# Editing an antibody Fv against a lipoyl-binding domain

The target was a lipoyl-binding domain-containing protein from Chloroflexota, and its sequence may represent just one domain.

Target sequence: MRVPVEMPRLGYDTEVGKIGNWTAKVGDTVTAGQPIGELETEKATVEFESPAAGTLVEIVHPAGAEVAVGTVIAFVEDGK

Starting Fv: VH: EVQLQQSGTVLARPGTSVKMSCKASGYIFTNSDAHWVKQRPGQGLEWIGSILAEVGLTNYKQKFKGKAKLTAVTSASTAYMEVNSLTNEDSAVYYCTRRDPVTLDEYWGQGTLVTVSA VL: DIQMTQTTSSLSASLGDRVTIGCRASQDIRNLLNWYQQKPDGAVRLLIYYADNLESGVPSRFSGSGSGTHFSLTISNLEQEDIGTYFCHQGFEYPLTFGSGTKLEIK

A model of the two together, with the target as the first chain:
Amino acid sequence: MRVPVEMPRLGYDTEVGKIGNWTAKVGDTVTAGQPIGELETEKATVEFESPAAGTLVEIVHPAGAEVAVGTVIAFVEDGK
Amino acid sequence: EVQLQQSGTVLARPGTSVKMSCKASGYIFTNSDAHWVKQRPGQGLEWIGSILAEVGLTNYKQKFKGKAKLTAVTSASTAYMEVNSLTNEDSAVYYCTRRDPVTLDEYWGQGTLVTVSA
Amino acid sequence: DIQMTQTTSSLSASLGDRVTIGCRASQDIRNLLNWYQQKPDGAVRLLIYYADNLESGVPSRFSGSGSGTHFSLTISNLEQEDIGTYFCHQGFEYPLTFGSGTKLEIK
Repeated sequence: MRVPVEMPRLGYDTEVGKIGNWTAKVGDTVTAGQPIGELETEKATVEFESPAAGTLVEIVHPAGAEVAVGTVIAFVEDGK
Repeated sequence: EVQLQQSGTVLARPGTSVKMSCKASGYIFTNSDAHWVKQRPGQGLEWIGSILAEVGLTNYKQKFKGKAKLTAVTSASTAYMEVNSLTNEDSAVYYCTRRDPVTLDEYWGQGTLVTVSA
Repeated sequence: DIQMTQTTSSLSASLGDRVTIGCRASQDIRNLLNWYQQKPDGAVRLLIYYADNLESGVPSRFSGSGSGTHFSLTISNLEQEDIGTYFCHQGFEYPLTFGSGTKLEIK
């Protein structure tokens, strides 16, 4: 089944996130908790992780995109 | 079936503004962002920016910040682009495009021709 | 910004030919490379996404390959309807960018 990867909330009053980089590519096998990209913040670059083990099958928003927290930004197919 | 219908040809004078539309049918527009692409006569395709219509969040190519303004009316399934301070360099066909992130299908409007002349 | 280079600006081929159009990215874009067809009337459609995936409704004579910085589009068994201009496009990083296009003509 296709597991959504959502733009995470990085605490406090943050309602928008910016994707800084995708470190995985479509077709990669990933593990749960594996870093698959990076978010840009005012102070630091923060990794975000796959929520499931499987195959990264879709990147919805490219690096440089600003999107709302909770927006689906990728899909991982876990085969279940 | 999804279709993107764009507004008609515009003949404009330098220094004025144009606002063009892109209406989606057969699909809920707010489920994906809309992208705008410029093509000058005899030239290639140039990305302008995107809008995530549900929240109105925009991303622009730097050269178009302040030049183009993207908006959307979700209840009408319509995205808009306004281009201000028109010059001859703004004469182009402008496309809207959208991709369903679940089905991966991608749709393009037919384009809006804008001609700027004195 | 990521520059997409298509060194061949036009190509003339015969019906039934196999043609290959190349595209190079100025940096690693993983496999986030699309191919688009623009028909002579201006209509644009997606052909290939993620370097080698065929879009729904696109004939199987179209195929894509490559990863990282070097990519190609192949059209086997060329048909009259394949006349148009072909653009590569990177979806890896904003601003999104296109190649300059390769115009395909049937002689």

The site combined strand and loop residues, centred on the target's Val57 to Ala68 and flanked by Gly20 to Val26. Numbering is sequential along each chain, not by an antibody scheme. All structures and binding effects here, however plausible, were computed rather than measured.

## Step 1: heavy-chain Asn59Leu and light-chain Tyr94Gly

Heavy-chain Asn59Leu with light-chain Tyr94Gly was computed to be strongly unfavorable. In the starting design, Asn59 hydrogen-bonded to the backbone of target Glu66, while Tyr94 lay against target Pro62, Gly64 and Ala65 and made a backbone-to-backbone hydrogen bond with Ala63. Leucine has no polar side-chain group and glycine no side chain, so either edit could explain why the variant could not be placed reliably.

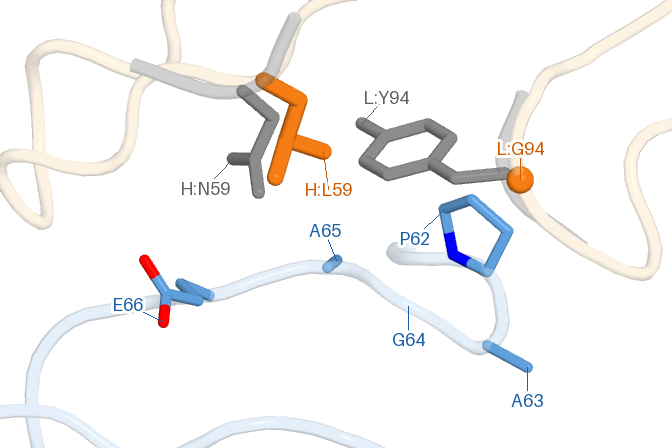
Light-chain Tyr94Gly and heavy-chain Asn59Leu are overlaid on the earlier pose near target Pro62 to Glu66, with old side chains gray, new ones orange and target residues blue. Here and below, any dashes link polar atoms that lie close in one sampled model; a bond that most other predictions lack is treated as absent in the text.

## Step 2: light-chain Asn31Trp

Predicted affinity fell sharply with light-chain Asn31Trp. The asparagine, in CDR-L1, had rested on target Lys25 and Val26 and hydrogen-bonded to the Val26 backbone. No dependable pose emerged, perhaps because an indole could neither fit there nor reproduce that bond.

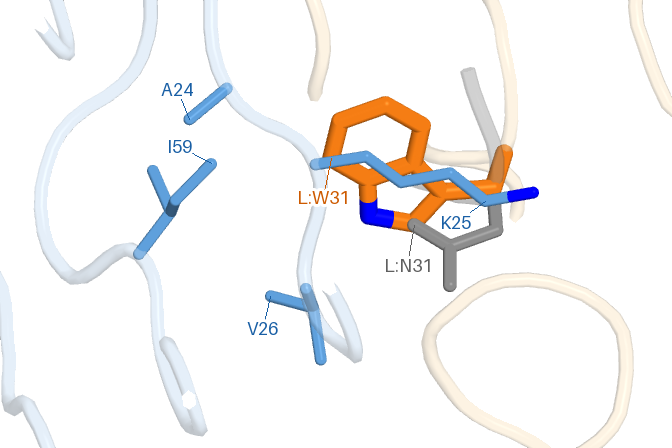
Light-chain Asn31Trp is shown with target Lys25, Val26 and Ile59.

## Step 3: heavy-chain Leu57Arg and light-chain Asn31Trp

Pairing heavy-chain Leu57Arg with light-chain Asn31Trp was expected to hurt badly. Leu57, in CDR-H2, had covered target Val16, Glu66 and Val67, and the variant's binding mode was uncertain. Since the tryptophan alone had done similar damage, the arginine's own effect could not be read.

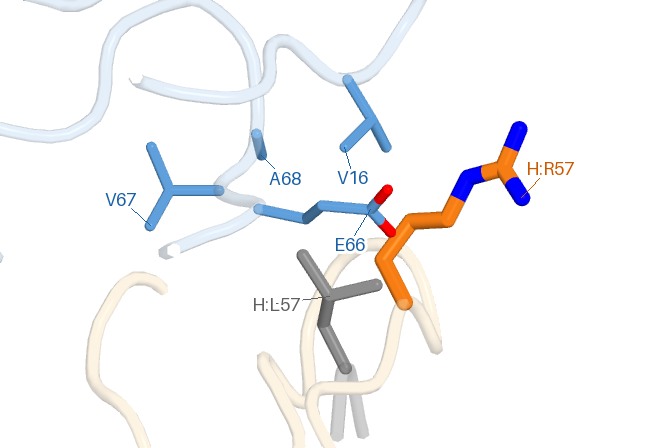
Heavy-chain Leu57Arg is shown with target Val16, Glu66, Val67 and Ala68.

## Step 4: light-chain Tyr94Arg

Light-chain Tyr94Arg was far inferior by the score and gave no trustworthy pose. The tyrosine ring in CDR-L3 had lain across the small residues of the target's Pro62 to Ala65 turn, a surface probably ill suited to a long, charged side chain.

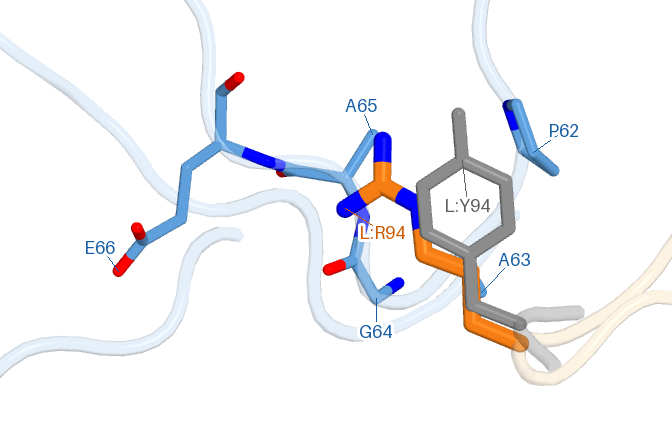
Light-chain Tyr94Arg is overlaid on the earlier pose beside target Pro62 to Glu66.

## Step 5: light-chain Tyr94Met

With light-chain Tyr94Met, predicted affinity again fell steeply, and the docking was unresolved. Hydrophobicity alone was apparently not enough: a flexible methionine may cover target Pro62, Gly64 and Ala65 less well than a flat ring.

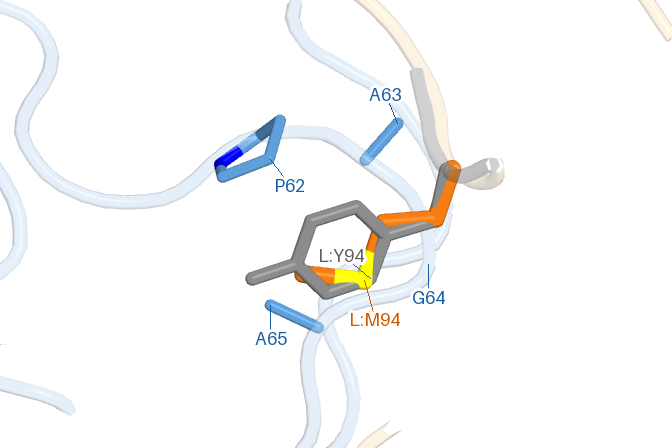
Light-chain Tyr94Met is overlaid on the earlier pose beside target Pro62 to Ala65.

## Step 6: light-chain Arg30Asn

Light-chain Arg30Asn was computed to be unfavorable. The arginine had hydrogen-bonded to the backbone of target Trp22 and leaned on Lys25. Asparagine may be too short to do both, although the variant's pose was too uncertain to confirm this.

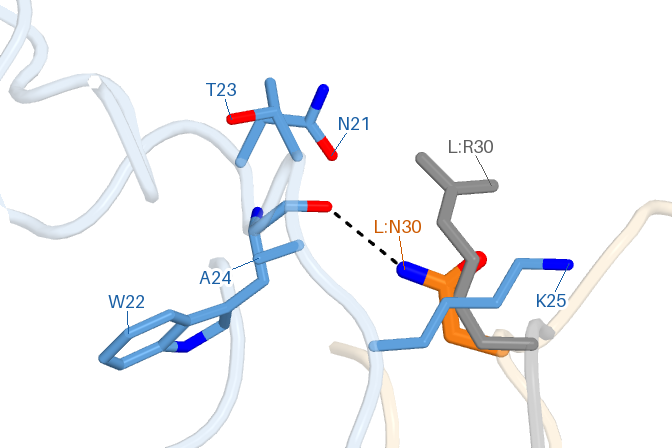
Light-chain Arg30Asn is shown with target Asn21 to Lys25.

## Step 7: heavy-chain Leu52Ser

Heavy-chain Leu52Ser left predicted affinity essentially unchanged. The leucine had only grazed target Ala68 and Thr71, and the serine made no consistent contact. Elsewhere, heavy-chain Pro101 gained a backbone hydrogen bond to target Arg2, while heavy-chain Val55 lost its packing on target Ala68. The starting design remained the current lead.

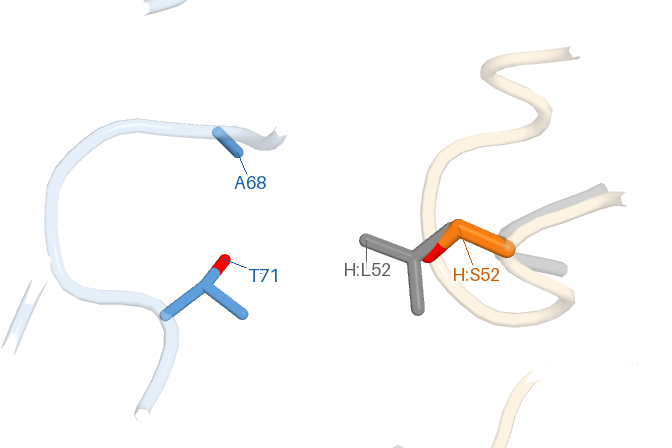
Heavy-chain Leu52Ser is shown with target Ala68 and Thr71.

## Step 8: light-chain Tyr50Phe

Light-chain Tyr50Phe was expected to hurt severely. This CDR-L2 tyrosine had packed against target Val26 and Glu58, hydrogen-bonding to both Glu58 and the Ile59 backbone. Removing just the hydroxyl left no credible pose, suggesting that those polar contacts helped anchor the Fv.

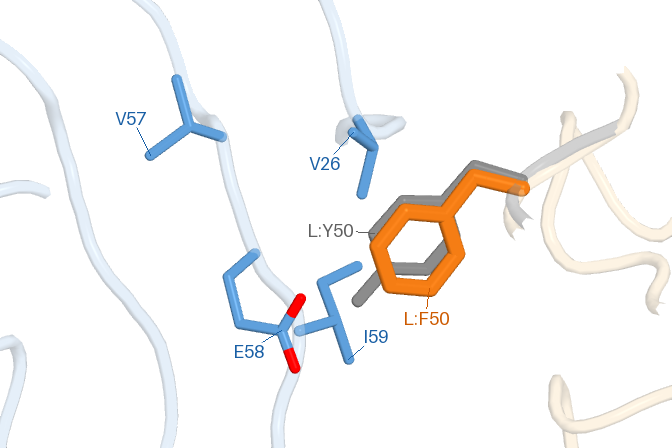
Light-chain Tyr50Phe is overlaid on the earlier pose with target Val26, Val57, Glu58 and Ile59.

## Step 9: heavy-chain Leu57Val and Leu104Ile

Together, heavy-chain Leu57Val and Leu104Ile were superior by the score, and the pair became the current lead. Val57 kept the contact with target Glu66 but gave up Val16 and Val67. In CDR-H3, Leu104 had packed on target Glu58, whereas Ile104 only brushed Glu58 and Arg2. These sparser contacts did not explain the gain, and neither edit could be credited alone.

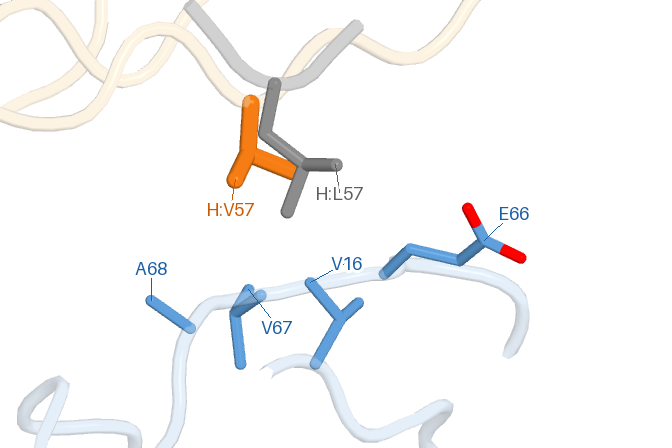
Heavy-chain Leu57Val is shown with target Val16, Glu66, Val67 and Ala68.

## Step 10: heavy-chain Pro101Ile

Predicted affinity rose greatly with heavy-chain Pro101Ile, which was carried forward. In the current lead, this CDR-H3 proline had touched target Val60 and made a backbone hydrogen bond to Arg2. Isoleucine preserved both and also reached target Phe75, so the gain plausibly came from burying more of this hydrophobic patch.

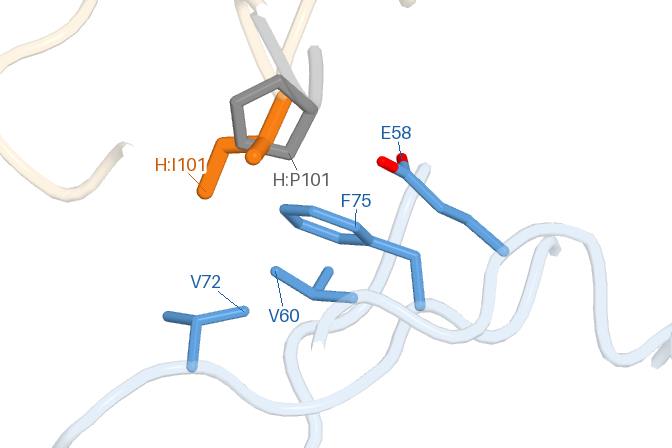
Heavy-chain Pro101Ile is shown with target Glu58, Val60, Val72 and Phe75.

## Step 11: light-chain Tyr94Leu

Light-chain Tyr94Leu was inferior to the current lead by the score. Leucine retained the packing on target Pro62, Gly64 and Ala65 and the backbone bond with Ala63, so no lost contact accounted for the drop. As with methionine, an aliphatic group may simply have fitted the turn less well than tyrosine.

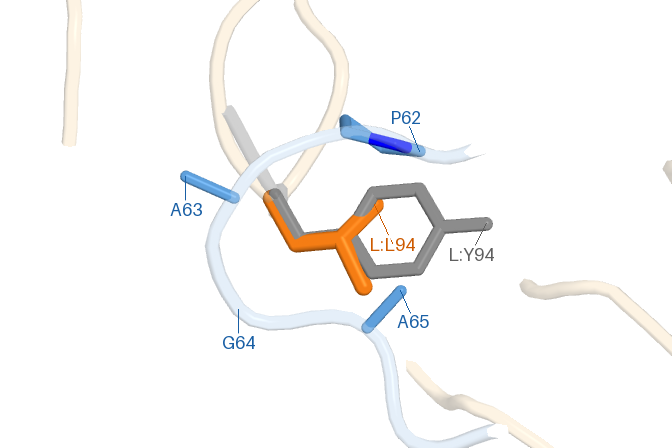
Light-chain Tyr94Leu is shown with target Pro62 to Ala65.

## Step 12: light-chain Tyr94Asp

Light-chain Tyr94Asp was computed to be highly unfavorable, with no settled binding mode. A short carboxylate would cover little of the target's Pro62 to Ala65 turn and would be costly to bury there.

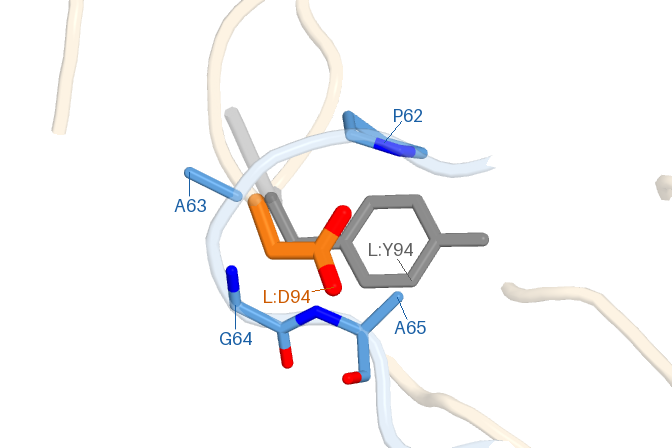
Light-chain Tyr94Asp is overlaid on the earlier pose beside target Pro62 to Ala65.

## Step 13: light-chain Glu93Arg

Light-chain Glu93Arg was expected to help, and it joined the current lead. The CDR-L3 glutamate had only packed on target Ala63. Arginine kept that contact and added hydrogen bonds to target Asn21 and the Gly20 backbone, probably because its longer side chain brought donors within reach of that strand.

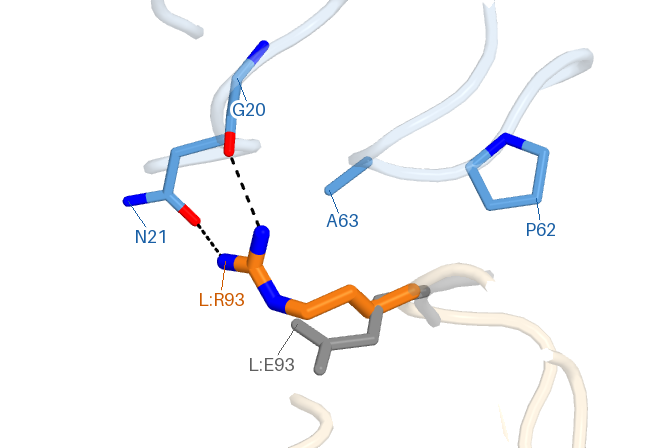
Light-chain Glu93Arg is shown with target Gly20, Asn21, Pro62 and Ala63.

## Step 14: light-chain Asn31Lys

Light-chain Asn31Lys made predicted affinity fall a long way. The asparagine had still been touching target Lys25 and bonding to the Val26 backbone, whereas the variant could not be positioned with confidence. Charge repulsion from Lys25 may have contributed, but the similar result with tryptophan pointed to a need for a compact amide.

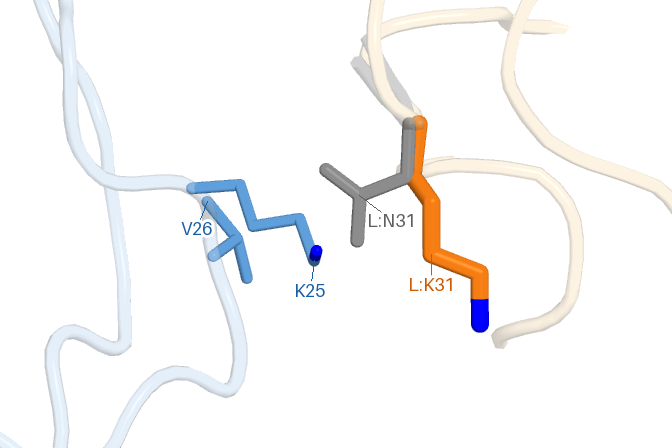
Light-chain Asn31Lys is shown with target Lys25 and Val26.

## Step 15: heavy-chain Leu52Phe

By the score, heavy-chain Leu52Phe was markedly inferior. Leucine had rested on target Thr71, while phenylalanine met His61 instead. Heavy-chain Arg99 also lost its hydrogen bond to the target Ile59 backbone, and heavy-chain Ile101 lost its packing on target Val60. Given that serine had been tolerated, the ring's bulk probably disturbed the seating of CDR-H3.

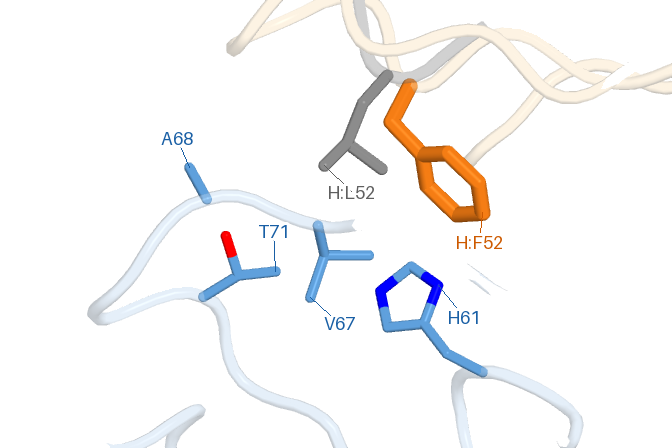
Heavy-chain Leu52Phe is shown with target His61, Val67, Ala68 and Thr71.

## Step 16: heavy-chain Val57Ile

Heavy-chain Val57Ile was computed to be about neutral and was not kept. Valine had touched only target Glu66, and isoleucine extended this to Val67 and Ala68. Extra contact here evidently added little.

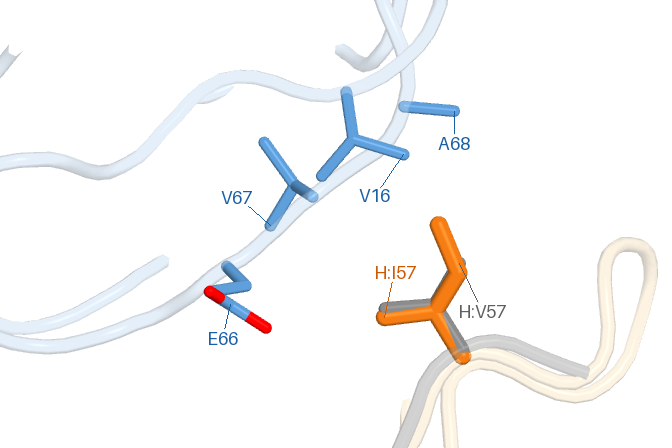
Heavy-chain Val57Ile is shown with target Val16, Glu66, Val67 and Ala68.

## The resulting design

The best design was the one from step 13, carrying heavy-chain Leu57Val, Pro101Ile and Leu104Ile and light-chain Glu93Arg. It was far superior to the start by the score, and its interface was predicted with confidence.

Final Fv: VH: EVQLQQSGTVLARPGTSVKMSCKASGYIFTNSDAHWVKQRPGQGLEWIGSILAEVGVTNYKQKFKGKAKLTAVTSASTAYMEVNSLTNEDSAVYYCTRRDIVTIDEYWGQGTLVTVSA VL: DIQMTQTTSSLSASLGDRVTIGCRASQDIRNLLNWYQQKPDGAVRLLIYYADNLESGVPSRFSGSGSGTHFSLTISNLEQEDIGTYFCHQGFRYPLTFGSGTKLEIK

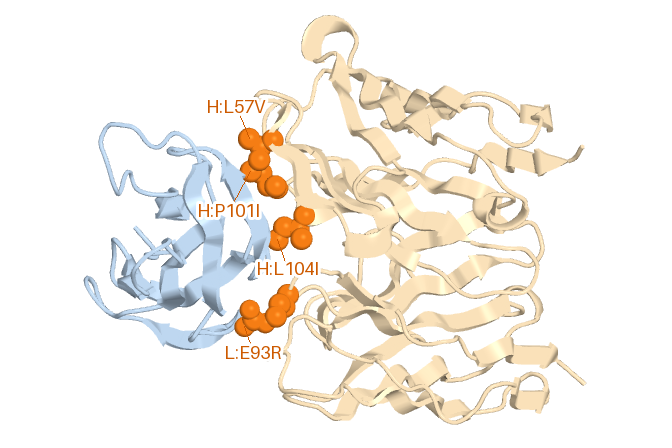
The whole final complex is shown with the target pale blue, the binder pale orange and the side chains that differ from the start as orange spheres.

## What this target wants from a binder

The predictions favored polar groups that meet the target's exposed backbone. On the light chain, these were a long arginine at 30 for target Trp22, a compact asparagine at 31 for Val26, a tyrosine with its hydroxyl at 50 for Ile59, and an arginine at 93 for Gly20 and the neighbouring Asn21. Heavy-chain Arg99, which formed a salt bridge with target Glu58, and heavy-chain Asn59, which bonded to the target Glu66 backbone, also belonged to the modelled interface, though neither was tested alone.

For packing, the predictions favored a branched hydrophobe, isoleucine, at heavy-chain 101 against target Val60 and Phe75, and tyrosine at light-chain 94 across the target's Pro62 to Ala65 turn. Valine and isoleucine served about equally at heavy-chain 57, and isoleucine at heavy-chain 104 was supported only as part of a pair.

They disfavored charged or aliphatic replacements at light-chain 94, large or long side chains at light-chain 31, shortening light-chain Arg30, removing the hydroxyl of light-chain Tyr50, and aromatic bulk at heavy-chain 52.